Side chains of a minibinder against a ubiquitin-like domain-containing protein

The target is a ubiquitin-like domain-containing protein, or possibly one domain of it, and its partner is a 94-residue minibinder.

Target sequence: MCKDSRGMQDAEVALGRNQPLKKEKPKWKSDYPMTDGQLRSKRDEFWDTAPAFEGRKEIWDALKAAAHAFESNDHELAQAIIDGANITLPHGALTECYDELGNRYQLPVYCLAPPINMIEEKGDLETLDIPDPPPNSGHECQLRLRLSTGKDLKLMVRSMDTVYHMKRRLHAVEGVEPGSQRWFFSGRPLADKMKLEELKIPKDYVVQVIVSQPLANPTPVEN

Starting binder: MLRSMRNFRKFLRKIRHKKLGPKRRRRRKEGLRLLLEFFKELIENSLEAAEEALAKTEPDPAERKRKMKEAKEYKVYMEKEFAKAKAEYEEAFA

Co-folded model of the target and the binder:
Amino acid sequence: MCKDSRGMQDAEVALGRNQPLKKEKPKWKSDYPMTDGQLRSKRDEFWDTAPAFEGRKEIWDALKAAAHAFESNDHELAQAIIDGANITLPHGALTECYDELGNRYQLPVYCLAPPINMIEEKGDLETLDIPDPPPNSGHECQLRLRLSTGKDLKLMVRSMDTVYHMKRRLHAVEGVEPGSQRWFFSGRPLADKMKLEELKIPKDYVVQVIVSQPLANPTPVEN
Amino acid sequence: MLRSMRNFRKFLRKIRHKKLGPKRRRRRKEGLRLLLEFFKELIENSLEAAEEALAKTEPDPAERKRKMKEAKEYKVYMEKEFAKAKAEYEEAFA
């Protein structure tokens, strides 16, 4: 005789207790440092597969909405969803909760908060750590640029500049953030860490710069 | 169930005058829409659920019939309360 309705027996005990959802986010450390994109992928996988196991689809939908509200600090909405769906929280946490029929639902902490060791995209971290060249390194030279905006210009650079340093120089002149600049020569993208002298750009040749634009209609917030 | 819908309407009244950014407003609209669908499904299935429960718990056929009549009357009342909740939701997010 299997007493392994463990979920059923746990649910019967837990239905006698219920606490308001605690506002404190769980603190956890990923076994492997992850980016925001990897976190989103991990969450998407969980939400796509969880309804296929046990419990009721409408409760899983409500839990997804509650977790999203909770992570976004809309604690009033998160609590309203939990209350409206008759979900009980024996410990005040979405990591263990029950519906009115006693089905048990467990949300992983990665659906409720980012890890404390989350990192930015690898490329962004590398470009942010590129040191400036020493003063007087190399010699001054003039680089011809053609921006995707249609503008041609000449940029004063030094032969020992990295591509990233040259992006910073362009930023100072045109106001375009280095992260919004993609530099190409002869159809090849130019890596941020390469020095100008390594690129072997012939005199009077043009480097193409593709400029990303911010969103045209930013959504108003808080007002 | 009736308590849950009354709490839903109370929450709508609490938030209707708050200024919210577009992301937070959309999040609340979507979360509360899911609650409305949850209530709708429970009401639509309420008579089948009541009949099944009474078959297991009430052996007297006459008492089962009386209790089913009460469930039908309750469903009509719940449908009226649902319509009020839905109307307030639509007004809040119009």

The site is mostly helical. Target residues I59, A62, A65, A69, L77, A80, I81, G84 and A85 offer a nonpolar surface, alongside acidic E58, D61, D74 and E76. The binder faces it with its first two helices. Every structure and outcome here comes from computation, and none from measurement.

Binder F11, in helix 1, rests against target E76, L77 and A80. If F11W were the only difference from the starting design, would binding remain the same?

Result: No, it is predicted to decrease. The mutant has no reliable modelled placement, perhaps because tryptophan's double ring is too bulky here.

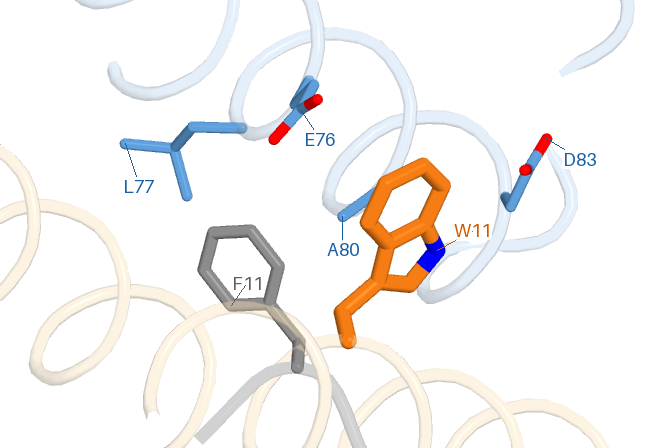
F11W near target E76, L77, A80 and D83, with the old side chain gray, the new one orange and target residues blue. Here and below, any dashes link polar atoms that lie close in one sampled model; some don't hold up in repeat predictions, and the text doesn't count them.

Binder R27, in helix 2, lies along target H68, A69, S72 and L77, hydrogen bonding to S72. What happens to binding in the R27F mutant?

Result: It likely stays put in the prediction, and R27 remains. Phenylalanine covers the same residues without the hydrogen bond, suggesting that coverage matters more. Elsewhere, binder S4 gains a hydrogen bond to the target's G84 backbone, and binder L34 leaves target D61.

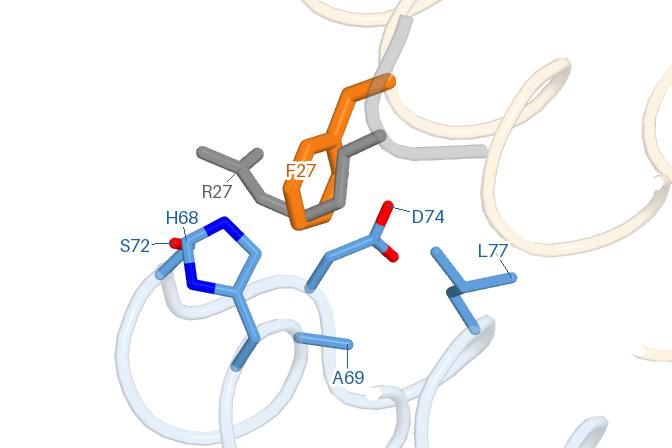
R27F near target H68, A69, S72, D74 and L77.

Binder L34, in helix 2, touches target D61. Would the L34V mutant be a stronger or a weaker candidate?

Result: Far stronger, the prediction suggests, and it becomes the best design so far. Valine touches both D61 and A65 of the target. Its shorter side chain probably lets the helices sit closer together.

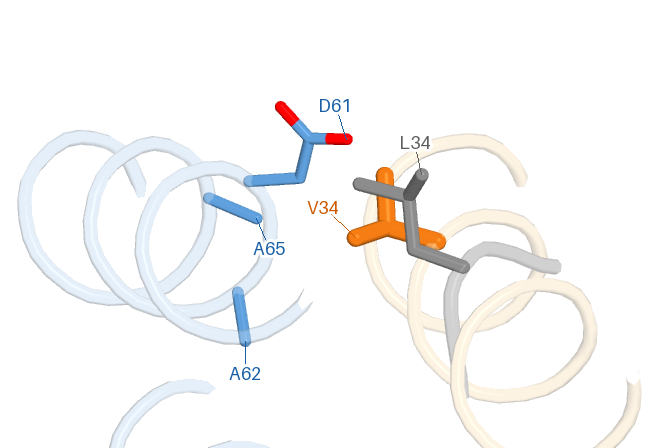
L34V near target D61, A62 and A65.

Binder S4, in helix 1, now sits against target G84, hydrogen bonding to its backbone and to N86. What verdict would you give S4N?

Result: Neutral; predicted binding is flat, and S4 stays. Asparagine, also small and polar, makes the same contacts, which may explain the tie. Binder R27 trades a salt bridge with target D74 for a hydrogen bond to S72.

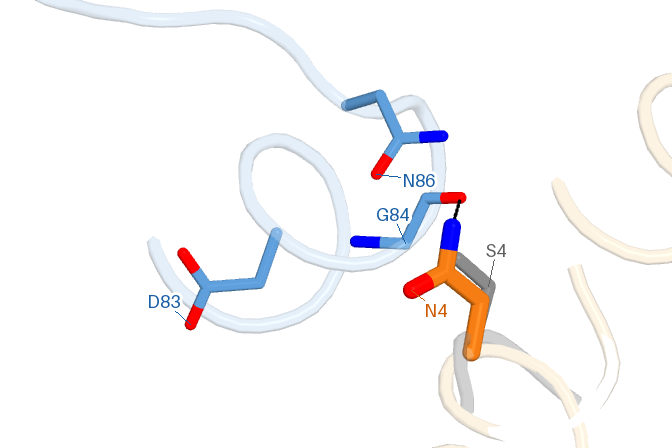
S4N near target D83, G84 and N86.

Binder L32, in helix 2, leans on target L77. Does L32K render the binder less effective?

Result: Yes, far less effective by prediction, with no dependable bound arrangement. Lysine probably spoils a hydrophobic contact by bringing a charge against the target's leucine.

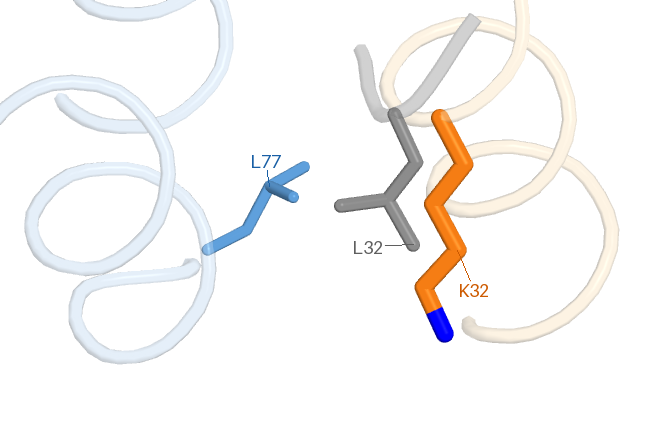
L32K near target L77, with the mutant laid onto the earlier design's pose.

Binder H17, in helix 1, and E41, in helix 2, make no consistent target contact in the best design so far. Do H17K and E41H together make a better or a worse binder?

Result: A better binder, as modelled, and both replacements carry forward. H41 rests on target E58 and hydrogen bonds to it, while K17 finds no lasting partner. Exchanging an acid for a hydrogen bond donor near E58 is a plausible reason, but neither replacement is tested alone.

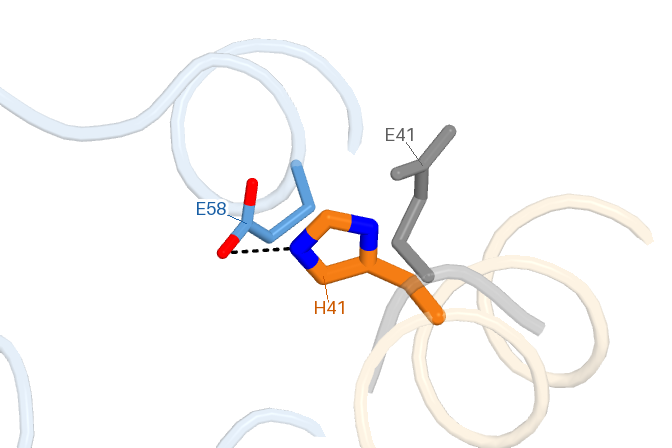
E41H near target E58.

Binder F38, in helix 2, covers target E58, I59 and A85. If F38L were the only difference from the best design so far, would binding remain the same?

Result: Yes, it is expected to remain about the same, and F38 stays. Leucine reaches the same residues, so this patch seems to accept nonpolar bulk with or without a ring.

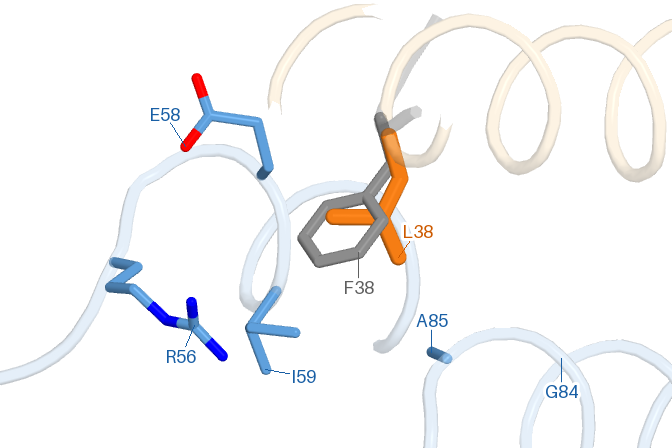
F38L near target R56, E58, I59, G84 and A85.

Binder R27 now spans target H68, A69, S72, D74 and L77, with a salt bridge to D74, while binder V34 meets target D61 and A65. What happens to binding with R27P and V34A together?

Result: Predicted binding goes down sharply. P27 only grazes L77, A34 scarcely reaches D61 and A65, and binder L35 loses target I81. Both side chains may be too short, and proline may also distort the helix, but their effects cannot be separated.

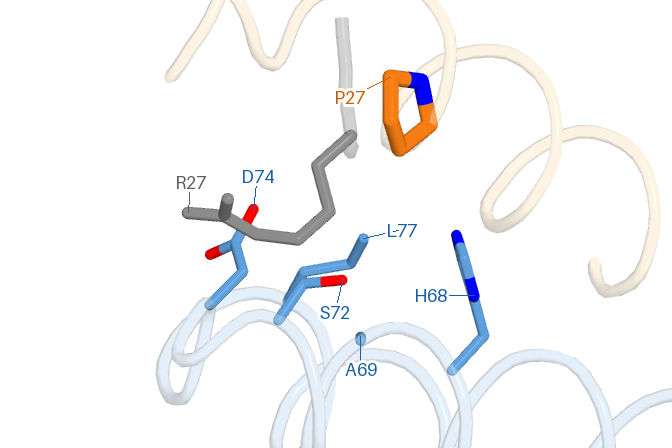
R27P near target H68, A69, S72, D74 and L77.

Binder S4 still touches target G84 and hydrogen bonds to its backbone. Would the S4H mutant be a stronger or a weaker candidate?

Result: Neither; it seems equivalent in the prediction, so serine is retained. Histidine lies against target G84 and N86 and hydrogen bonds to the D83 backbone instead. This position appears to accommodate polar side chains of different sizes.

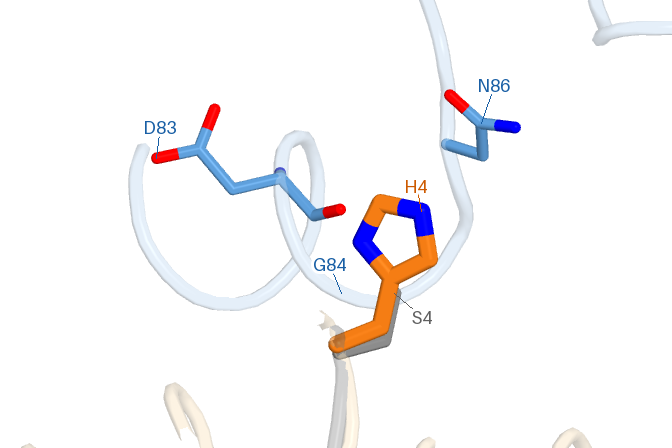
S4H near target D83, G84 and N86.

Binder R28, in helix 2, forms salt bridges with target D74 and E76 and touches L77. What verdict would you give R28L?

Result: Favourable; computed binding goes up, making this the best design so far. Leucine gives up the salt bridges but keeps L77. Binder R24 gains a salt bridge to target E76, and binder V34 reaches target A62. Leucine probably suits L77 better, while R24 serves the nearby acids.

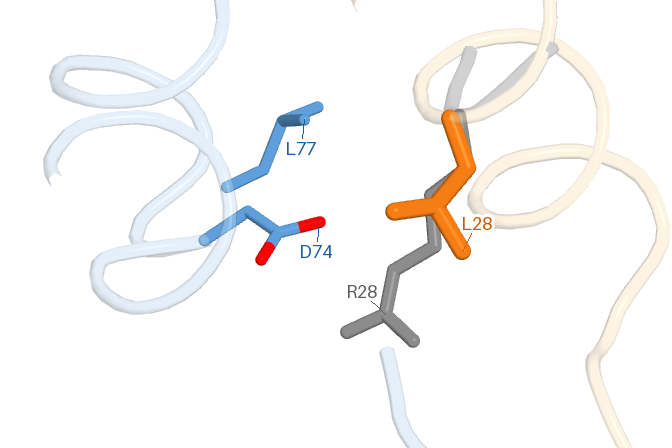
R28L near target D74 and L77, with the earlier binder laid onto the mutant's pose.

Binder V34 now sits among target D61, A62 and A65. Does V34L render the binder less effective?

Result: Yes, it is predicted to be far less effective, and its position on the target becomes uncertain. This mirrors L34V and supports the inference that leucine is too long here.

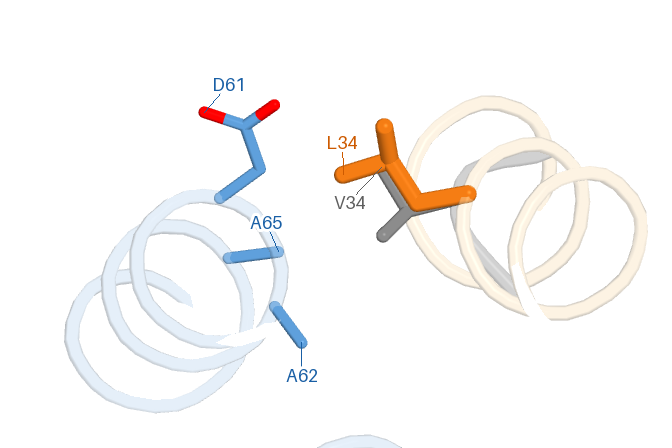
V34L near target D61, A62 and A65.

Binder K18, in a loop, forms a salt bridge with target E76, and binder L35, in helix 2, covers target I81, G84 and A85. Would you judge K18L with L35V a better or a worse binder?

Result: A far worse binder by prediction, with no trustworthy docked structure. Removing the charge, shortening the hydrophobic side chain, or both could be responsible.

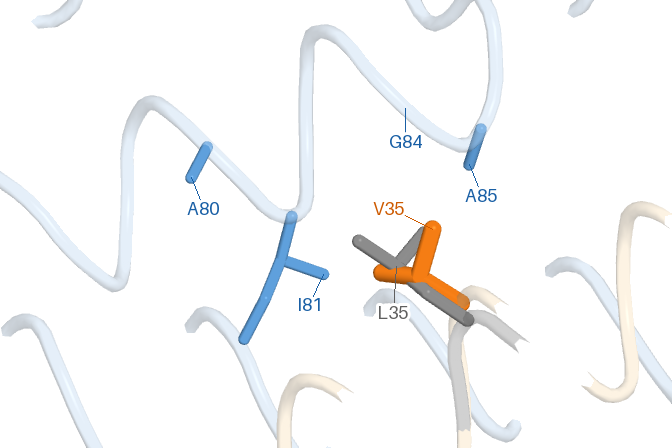
L35V near target A80, I81, G84 and A85.

Binder G31, in helix 2, lightly brushes target A65 and I81. If G31A were the only difference from the best design so far, would binding remain the same?

Result: No, it is predicted to fall steeply, and the mutant cannot be placed reliably. Alanine usually suits helices, so the likely problem is space: even a methyl group may hold the surfaces apart.

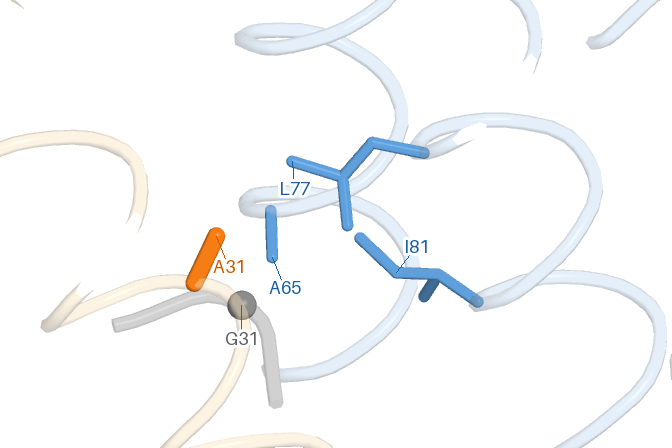
G31A near target A65, L77 and I81.

Binder F11 lies on target E76, L77 and A80, and binder K18 pairs with the charge of E76. What happens to binding with F11K and K18N together?

Result: It likely drops a long way, and the prediction offers no convincing complex. The mutant removes both an aromatic ring and a salt bridge partner, and either loss could matter.

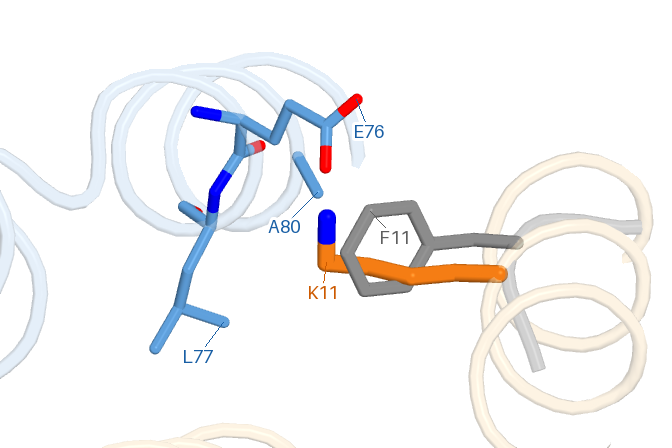
F11K near target E76, L77 and A80, with the mutant laid onto the earlier design's pose.

Binder R27 still runs along target H68, A69, S72 and L77 and forms its salt bridge with D74. Would the R27E mutant be a stronger or a weaker candidate?

Result: Far weaker, as modelled. Glutamate puts a negative charge near D74, and binder S4 loses its hydrogen bond to target N86. Since uncharged phenylalanine is tolerated in the starting design, repulsion and lost coverage are likelier causes than the missing salt bridge alone.

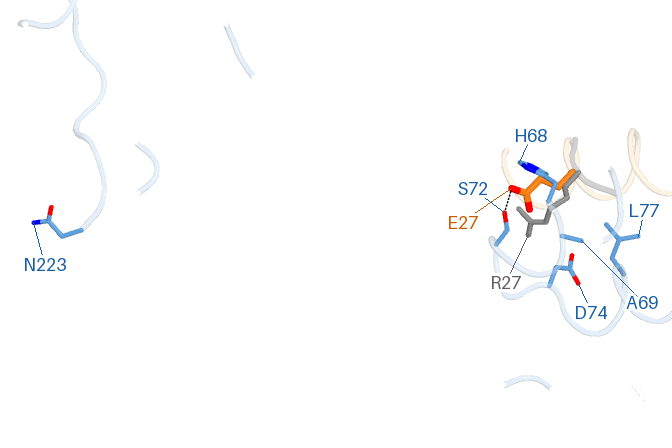
R27E near target H68, A69, S72, D74 and L77.

Binder R24, in helix 2, forms salt bridges with target D74 and E76. What verdict would you give R24N?

Result: Unfavourable; predicted binding goes down greatly, leaving no well-defined placement. Short, neutral asparagine presumably cannot hold these acids, and position 28 no longer offers a charge to compensate.

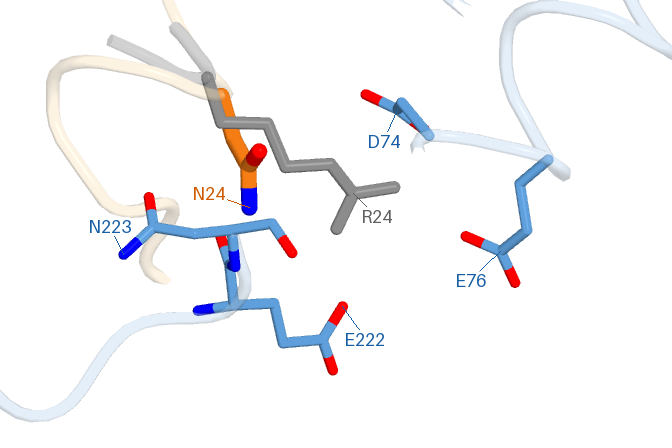
R24N near target D74, E76, E222 and N223, with the mutant laid onto the earlier design's pose.

The best design overall carries H17K, R28L, L34V and E41H. It is predicted to bind far better than the start, and its interface is modelled with confidence.

Final binder: MLRSMRNFRKFLRKIRKKKLGPKRRRRLKEGLRVLLEFFKHLIENSLEAAEEALAKTEPDPAERKRKMKEAKEYKVYMEKEFAKAKAEYEEAFA

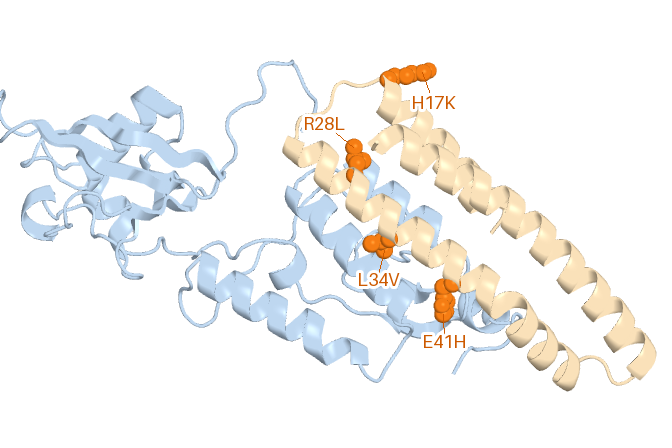
The whole final complex, with the target pale blue, the binder pale orange and side chains that differ from the start as orange spheres.

What, then, does this target want? The predictions favour a hydrophobic centre, with binder F11, L28 and L32 around target L77, and binder L35 over target I81, G84 and A85. They favour a close fit beside target A65, with glycine at binder position 31 and valine at 34. Around this centre, they favour positive R24 and K18 facing the target's D74 and E76 patch, although K18 is only replaced in combination; binder K14 also pairs with E76 but is untested. Binder position 27 suits a large side chain, arginine or phenylalanine, and histidine at 41 plausibly suits target E58. Binder position 38 accepts phenylalanine or leucine, and position 4 serine, asparagine or histidine.

In the binder, the predictions argue against extra bulk at 11, 31 or 34, lysine at 32, an acid at 27 and asparagine at 24. They also disfavour the pairs R27P with V34A, K18L with L35V, and F11K with K18N.